Q: What is the target?

A: It is a methyltransferase domain-containing protein from Brachybacterium, possibly just one domain of it.

Target sequence: MTEWHERYRHNPRPFGEEPTPFLREVMADPAAHRLPSGSLRILCPGDGYGRNGLWLARQGHCVVGFDVVDTAVTDAQAAALADDLAYAAVVADAARIPFPLPFPGPFDLVALIWLRLPTLEDRRACAAECARLLRPGGVVIIVSGQRVTTPAEEQELWSSQVDWADHSTDEEVRLLGRTGPGA

Q: The starting minibinder has this sequence: MYALLIVQFFDGSLEKHVAKGEEIDFEIPDDPFAYMIVAYKSEKKFKEFVEELADNPPELKELVDKLLEVLSE

Predicted structure:
């Protein structure tokens, strides 16, 4: 038995509450980044304590956030409830394909931000599943470390039909990909 | 407060729980494949989330119909 709401008292925020900077830049001007205006349906694999997913929900979006670490997900759920945010908190493993549980999709945006998976093949499988869950013309945002993957390696994991915008720095992969027929 | 718990087991089967009240305390089974918790103070937001699930596979549609029934009581 897990009393997930009772674990909230063990809620240190070791990574802070600010969203990843590239995500903030993209969401500040959705039209410049090929996103529709208004409330979006967003999937956040590996969202941990909800640093990005909760911020997105506070911006008025509908978010499904998941992570393998149950205490992190419980903390995210408690925070979402406190502000009555549109956030579904899921304990799941992004390395296990297909993703569990039918999510209310299709999604407008998938946020793959600092997602760590055991192998490159796990990362490829995750990309394929995310592509399946995106609506036609939906967008993926990828943030990762250049020591983990290069921008070229990340792009190669996806279909050649994805239209990429590369905002990477020397240290960080920063990619925005539009899927679907009109890329 | 309104809450939904969906538990998926390794064989793909789902266990589904819905509740409303001031204190809701779900028991998570040992060793699930995955589980989802959704909780809202707002009935409107909870109902909107539940209705979004209705376009998903039949097992969630049946859950959605049951959840809407409970919410209407």
């Amino acid at each position: 038995m897990t009393e997930w709401h009772e674990r909230y008292r063990h809620n240190p925020r070791p990574f802070g509450e600010e969203p990843t900077p590239f995500l903030r830049e993209v969401m500040a001007d959705p039209a410049a980044h090929r996103l529709p205006s208004g409330s979006l349906r967003i999937l956040c694999p590996g969202d941990g304590y909800g640093r990005n997913g909760l911020w997105l929900a506070r911006q008025g979006h509908c978010v499904v956030g998941f992570d393998v670490v149950d205490t992190a997900v419980t903390d995210a759920q408690a925070a979402a409830l406190a502000d009555d945010l549109a956030y579904a908190a899921v304990v799941a493993d992004a390395a296990r394909i297909p993703f569990p549980l039918p999510f209310p999709g299709p999604f407008d945006l998938v946020a793959l931000i600092w997602l760590r998976l055991p192998t490159l093949e796990d990362r490829r499988a995750c990309a394929a599943e995310c592509a399946r869950l995106l609506r036609p013309g939906g967008v993926v945002i990828i943030v990762s470390g250049q020591r983990v993957t290069t921008p070229a390696e990340e792009q190669e994991l996806w279909s050649s039909q994805v239209d990429w915008a590369d905002h990477s720095t020397d240290e960080e992969v920063r990619l925005l990909g539009r899927t679907g027929p009109g890329a | 407060m309104y809450a939904l718990l969906i538990v998926q087991f390794f064989d793909g089967s789902l266990e589904k729980h819905v509740a409303k009240g001031e204190e809701i305390d779900f028991e998570i089974p040992d060793d699930p494949f995955a589980y989802m918790i959704v909780a809202y103070k707002s009935e409107k937001k909870f109902k909107e989330f539940v209705e979004e699930l209705a376009d998903n596979p039949p097992e969630l549609k049946e859950l959605v119909d049951k959840l809407l029934e409970v919410l209407s009581e």

Where does it sit?

A: Its third strand pairs with the target strand carrying Ala89 and Val91. Around that lie the target's helical Trp4, Gln77 and Leu81, and its loops at Asp84 and Pro100 to Pro104. All structures and effects here come from a prediction model, and real binding may differ.

Q: What does Ile37Met + Pro57Leu do to the starting binder?

A: It is expected to help, and becomes the current lead. On the pairing strand, Met37 keeps the backbone hydrogen bonding to target Ala89 and the contact with Trp4, while trading Gln77 for Val73. Loop residue Leu57 meets target Pro102, as proline did. Flexible, nonpolar side chains may suit both spots, but their effects cannot be separated.

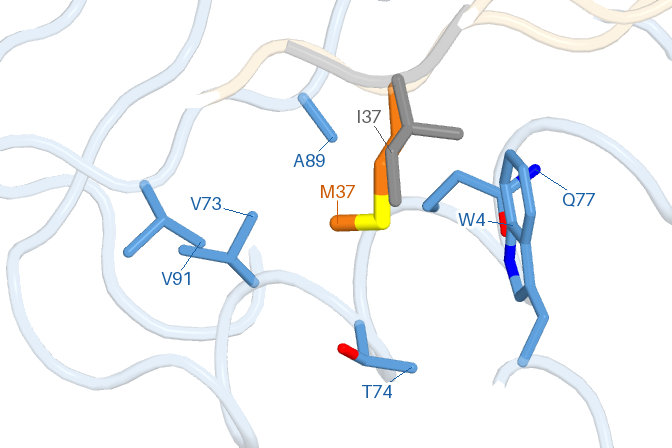
Ile37Met near target Trp4, Val73, Gln77 and Ala89, with the old side chain gray, the new one orange and target residues blue. Each close-up shows one of several predicted models, with close polar atoms joined by dashes; the discussion ignores those that don't recur across predictions.

Q: What about Ala34Leu + Ala39Glu + Tyr40Thr on that lead?

A: This is expected to hurt badly, leaving no reliable placement for the binder. All three lie on the pairing strand, where Ala34 touches target Ala92, Pro100 and Leu101, Ala39 touches Leu81, and Tyr40 touches Ala86. Larger residues may crowd the alanine sites.

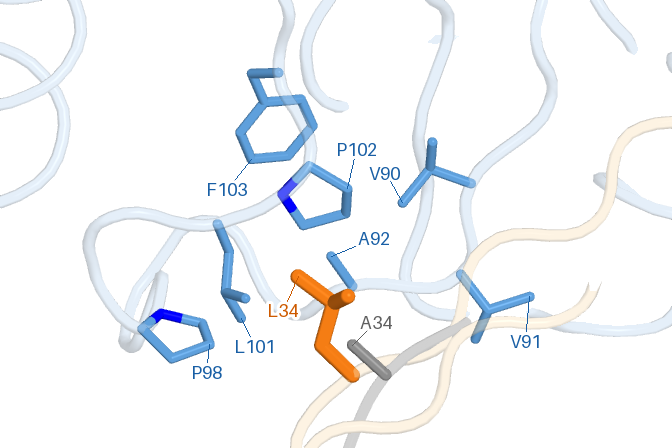
Ala34Leu near target Val90, Ala92 and Leu101.

Q: And Phe10Tyr + Lys41Phe?

A: Both loop substitutions together are expected to hurt greatly, and the docking becomes uncertain. Phe10 only grazes target Arg96, but binder Lys41 lies against Leu81, Ala82 and Asp84 and hydrogen-bonds to Ala82's backbone. Phenylalanine has no side-chain donor to replace lysine's.

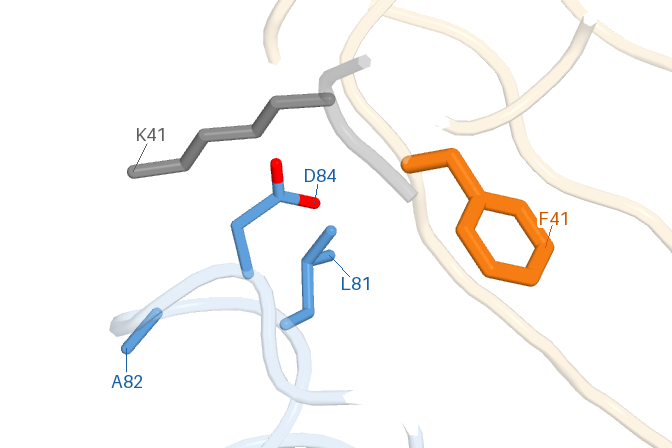
Lys41Phe laid onto the earlier design's pose, beside target Leu81, Ala82 and Asp84.

Q: How does Met37Trp + Lys41Val fare?

A: It is expected to hurt severely, with no dependable binding arrangement. Tryptophan may be too bulky for Met37's place beside target Trp4 and Val73, while valine lacks the reach and amine of binder Lys41.

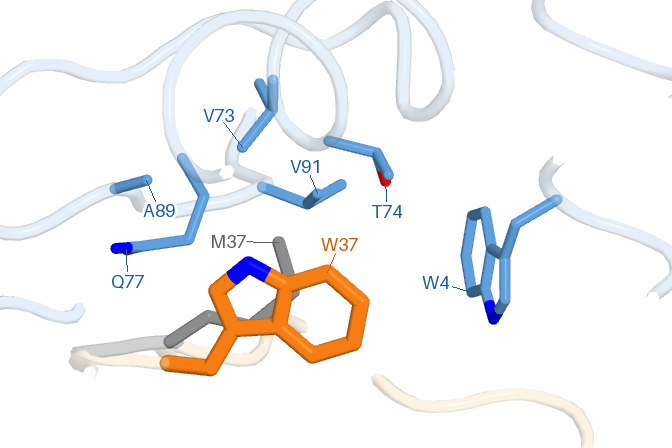
Met37Trp near target Trp4, Val73 and Gln77.

Q: What happens with Leu4Tyr + Ala39His?

A: The variant is expected to hurt a great deal. Binder position 4, on the first strand, has no lasting target contact either way. His39 keeps target Leu81 and adds a hydrogen bond to Gln77, but the binder shifts, with Gln8 and Leu14 losing contacts on the target's proline-rich loop. Making room for a larger residue may cost more than the new bond supplies.

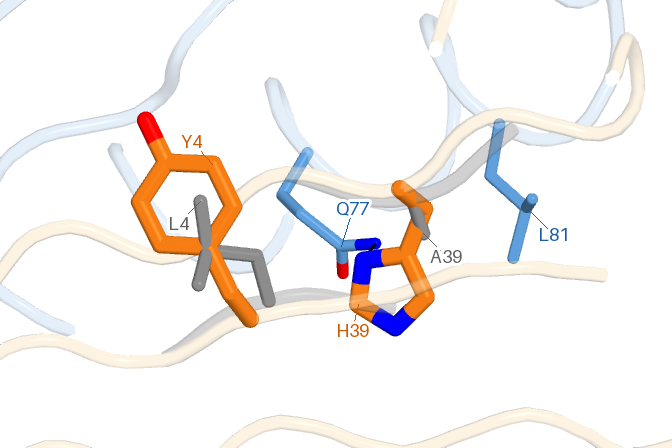
Leu4Tyr + Ala39His, with target Gln77 and Leu81.

Q: And Gln8Phe + Ala34Phe + Met37Tyr?

A: Expect this to hurt heavily; no trustworthy pose emerges. In the lead, binder Gln8 hydrogen-bonds to the backbone of target Leu101, which phenylalanine's side chain cannot do. Rings replacing Ala34 and Met37 may also obstruct strand pairing.

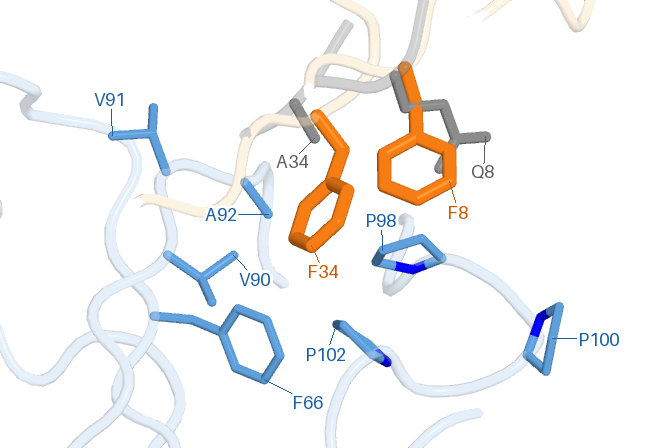
Gln8Phe + Ala34Phe near target Val90, Ala92, Pro100 and Pro102.

Q: What of Met1Ile + Gln8Leu?

A: These first-strand substitutions are expected to hurt. Ile1 touches target Leu81 just as methionine does. Leu8 keeps Pro100 but loses Leu101, including the hydrogen bond, and binder Leu14 and Leu53 leave target Pro102. A looser hold on that loop is a plausible cause.

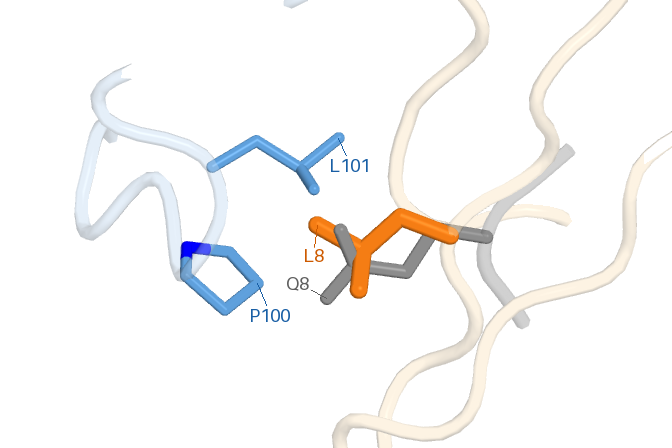
Gln8Leu beside target Pro100 and Leu101.

Q: How about Lys41Asn + Glu52Gln?

A: That is expected to hurt. Binder Asn41 hydrogen-bonds to target Leu81 and Asp84, but lacks lysine's extended packing. On the binder's first helix, neutral Gln52 gives up the salt bridge to target Arg41. The bridge from binder Lys45 to Asp84 also goes, so lost charge pairing may contribute.

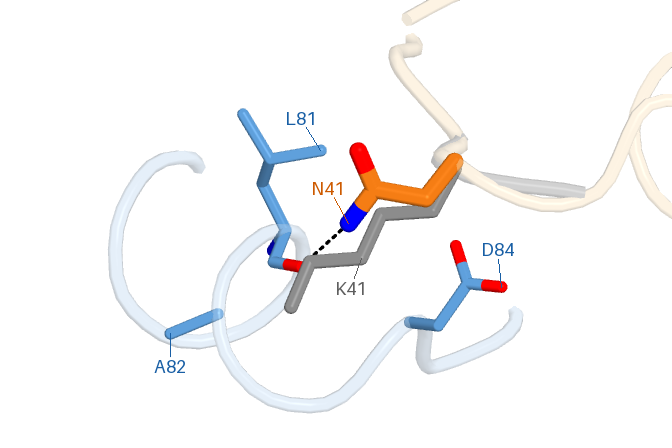
Lys41Asn beside target Leu81, Ala82 and Asp84.

Q: What does Met36Ile + Val38Leu do?

A: It is expected to hurt considerably. On the pairing strand, Ile36 keeps target Val90 and Phe103 but exchanges Ala88 for Pro102, while Leu38 retains valine's contact with Ala88. Binder Gln8 and Ala34 lose packing against target Leu101. Both replacements are hydrophobic, which suggests that shape matters too.

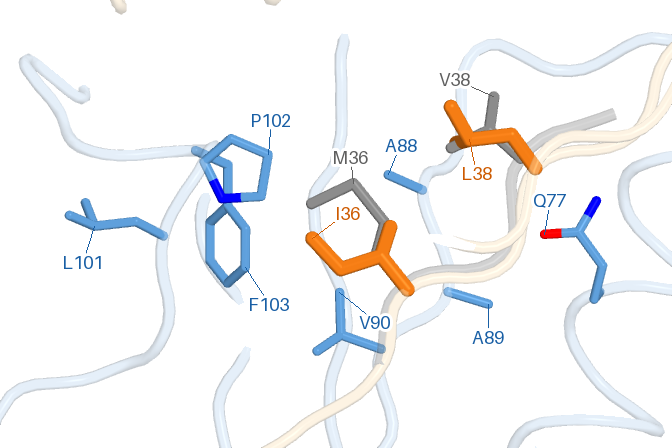
Met36Ile + Val38Leu near target Ala88, Val90, Pro102 and Phe103.

Q: And Leu14Ala + Phe26Tyr?

A: The pair is expected to hurt. Shortening Leu14, on the second strand, removes its contact with target Pro102. Loop residue Tyr26 gains Gln77, where phenylalanine had no steady partner, but binder Met36 loses target Phe103 and Phe49 loses Ala88. The nonpolar losses may outweigh the gains.

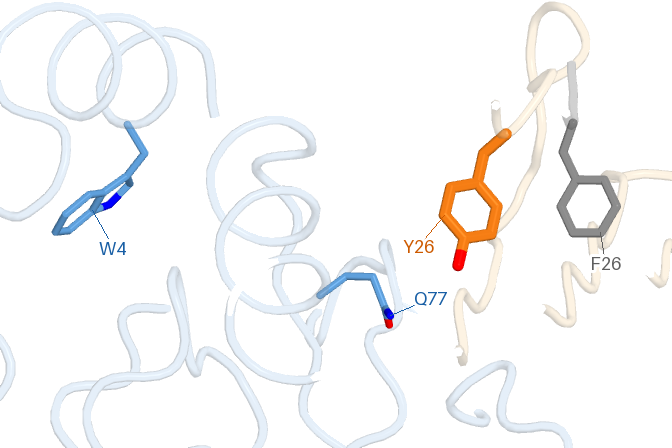
Phe26Tyr near target Trp4 and Gln77.

Q: What about Ile28Ala + Tyr35Arg?

A: It is expected to hurt. Binder loop position 28 makes no consistent target contact before or after. Arg35 preserves tyrosine's pairing with target Val91 and adds a salt bridge to Asp70. However, binder Leu14, Met36 and Met37 each lose a nonpolar contact, perhaps offsetting that bridge.

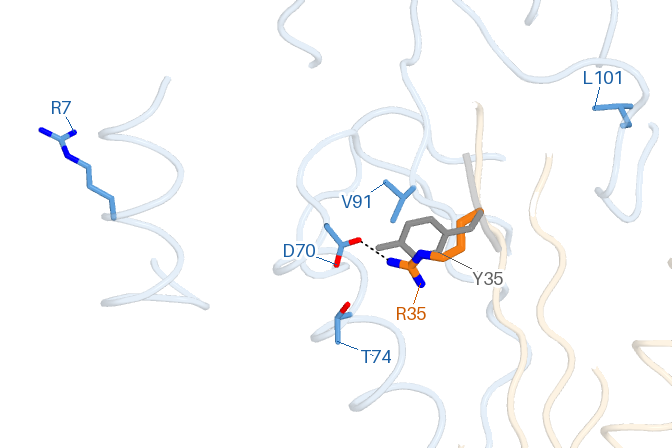
Tyr35Arg near target Asp70, Thr74 and Val91.

Q: How does Phe26Ala + Glu52Asp + Leu57Val compare with the lead?

A: Together they are expected to hurt. Ala26 gains backbone hydrogen bonding with target Trp4, and Asp52 keeps the bridge to target Arg41. But the shorter Val57 leaves Pro102, only brushing Leu101 and Phe103, and binder Gln8 loses Pro100 and Leu101. Weaker coverage of that loop may be responsible.

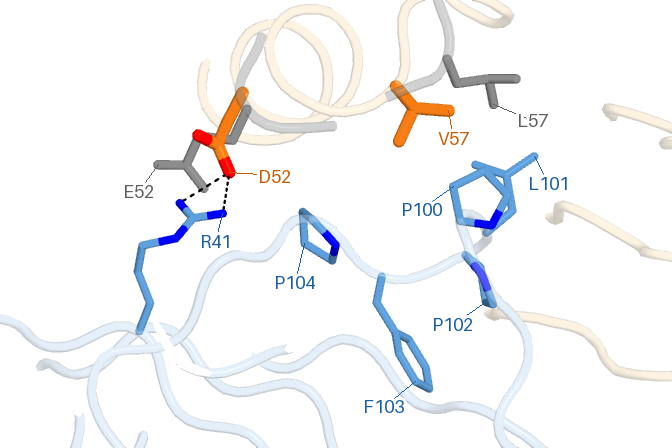
Glu52Asp + Leu57Val near target Arg41 and Pro100 to Pro104.

Q: And Ala39Arg + Lys45Asp?

A: This is expected to hurt sharply. The binder docks differently, with Arg39 leaving target Leu81 for a salt bridge to Asp70. Helix residue 45 loses its bonds to target Asp84 and touches Leu81 instead. Arginine's bulk or repulsion between the aspartates could explain the move.

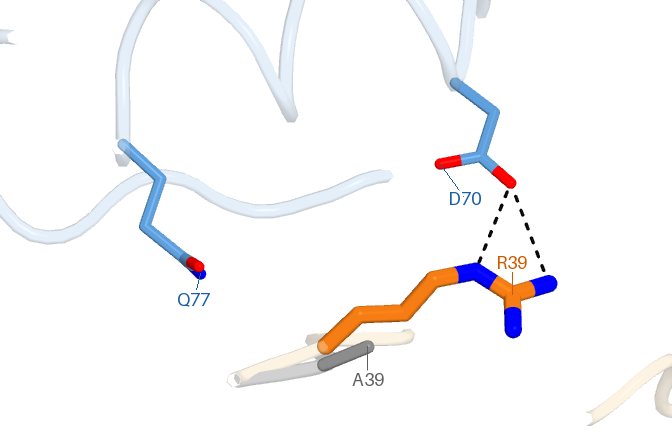
Ala39Arg with target Asp70 and Gln77, the old binder laid onto the new pose.

Q: What happens with Tyr40Arg + Phe49Gln + Leu53Tyr?

A: The combination is expected to help, and becomes the current lead. Where Tyr40 touches target Ala86, Arg40 forms a salt bridge with Asp84 and hydrogen-bonds to the backbone of Asp84 and Leu85. On the binder's helix, Gln49 gives up phenylalanine's packing against Ala88 and Pro104, and Tyr53 keeps Pro104 but loses Pro102 and Phe103. Arginine's fit to the acidic loop is the likeliest benefit, though no variant isolates it.

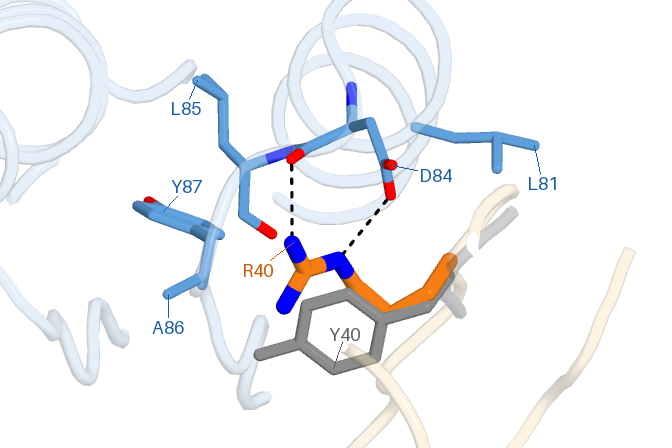
Tyr40Arg beside target Asp84, Leu85 and Ala86.

Q: And Glu52Asp + Leu63Ile on this lead?

A: It is expected to help, so both are carried forward. Asp52 retains glutamate's salt bridge to target Arg41, and binder Tyr53 gains target Ala88. Position 63, on the second helix, has no steady target contact with either residue. These small differences do not clearly explain the gain.

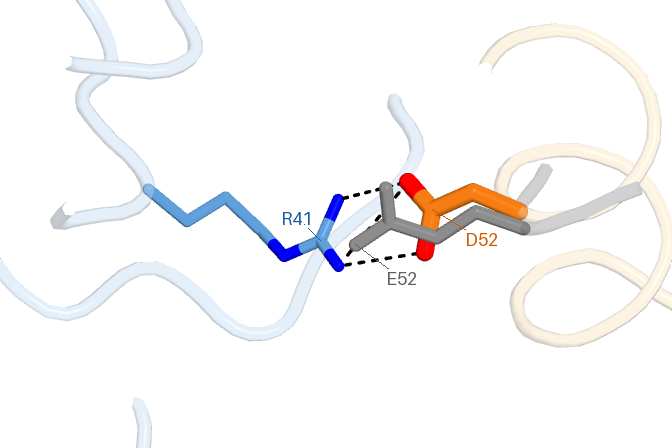
Glu52Asp beside target Arg41.

Q: What about Glu27Asp + Val38Pro?

A: Those are expected to hurt substantially. Binder loop position 27 stays without a regular partner. Pro38 still touches target Ala88, but Met36 loses that contact, and Met37 loses Gln77 and its backbone pairing with Ala89. Proline, with its constrained backbone and no amide hydrogen, probably distorts the strand.

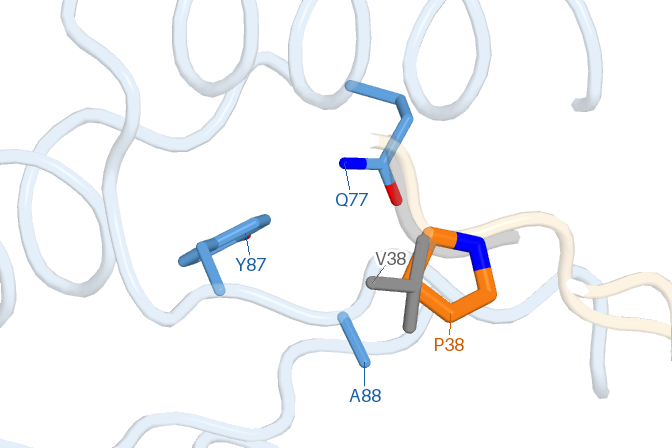
Val38Pro near target Gln77, Tyr87 and Ala88.

Q: Which design comes out best?

A: The one carrying Ile37Met + Tyr40Arg + Phe49Gln + Glu52Asp + Leu53Tyr + Pro57Leu + Leu63Ile. It is predicted to be far better than the start, with a confidently modelled interface.

Final sequence: MYALLIVQFFDGSLEKHVAKGEEIDFEIPDDPFAYMMVARKSEKKFKEQVEDYADNLPELKEIVDKLLEVLSE

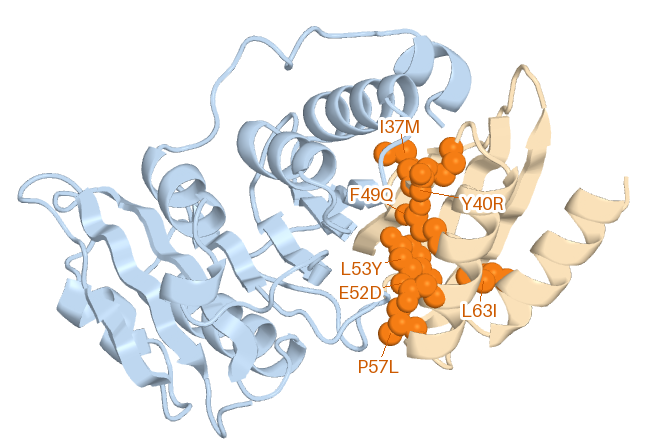
The whole final complex, with the target pale blue, the binder pale orange and side chains differing from the start as orange spheres.

Q: What does this target want from a binder?

A: The predictions favor an intact edge strand, with binder positions 35 and 37 pairing to target Val91 and Ala89. They favor alanines at 34 and 39, flexible methionines at 36 and 37, and valine at 38. Long, positive side chains at binder 40 and 41 suit the target's Asp84 loop, and an acid at 52 suits target Arg41. Binder Tyr53 and Leu57 provide nonpolar cover for target Pro102 to Pro104.

Substitutions are tested in groups, so individual preferences remain inferences. Still, the predictions argue against bulky residues at 34 and 39, aromatics at 37, proline in the pairing strand, and replacing binder Lys41. A new polar bond tends not to pay when it comes with a displaced binder or looser contact with the proline-rich loop.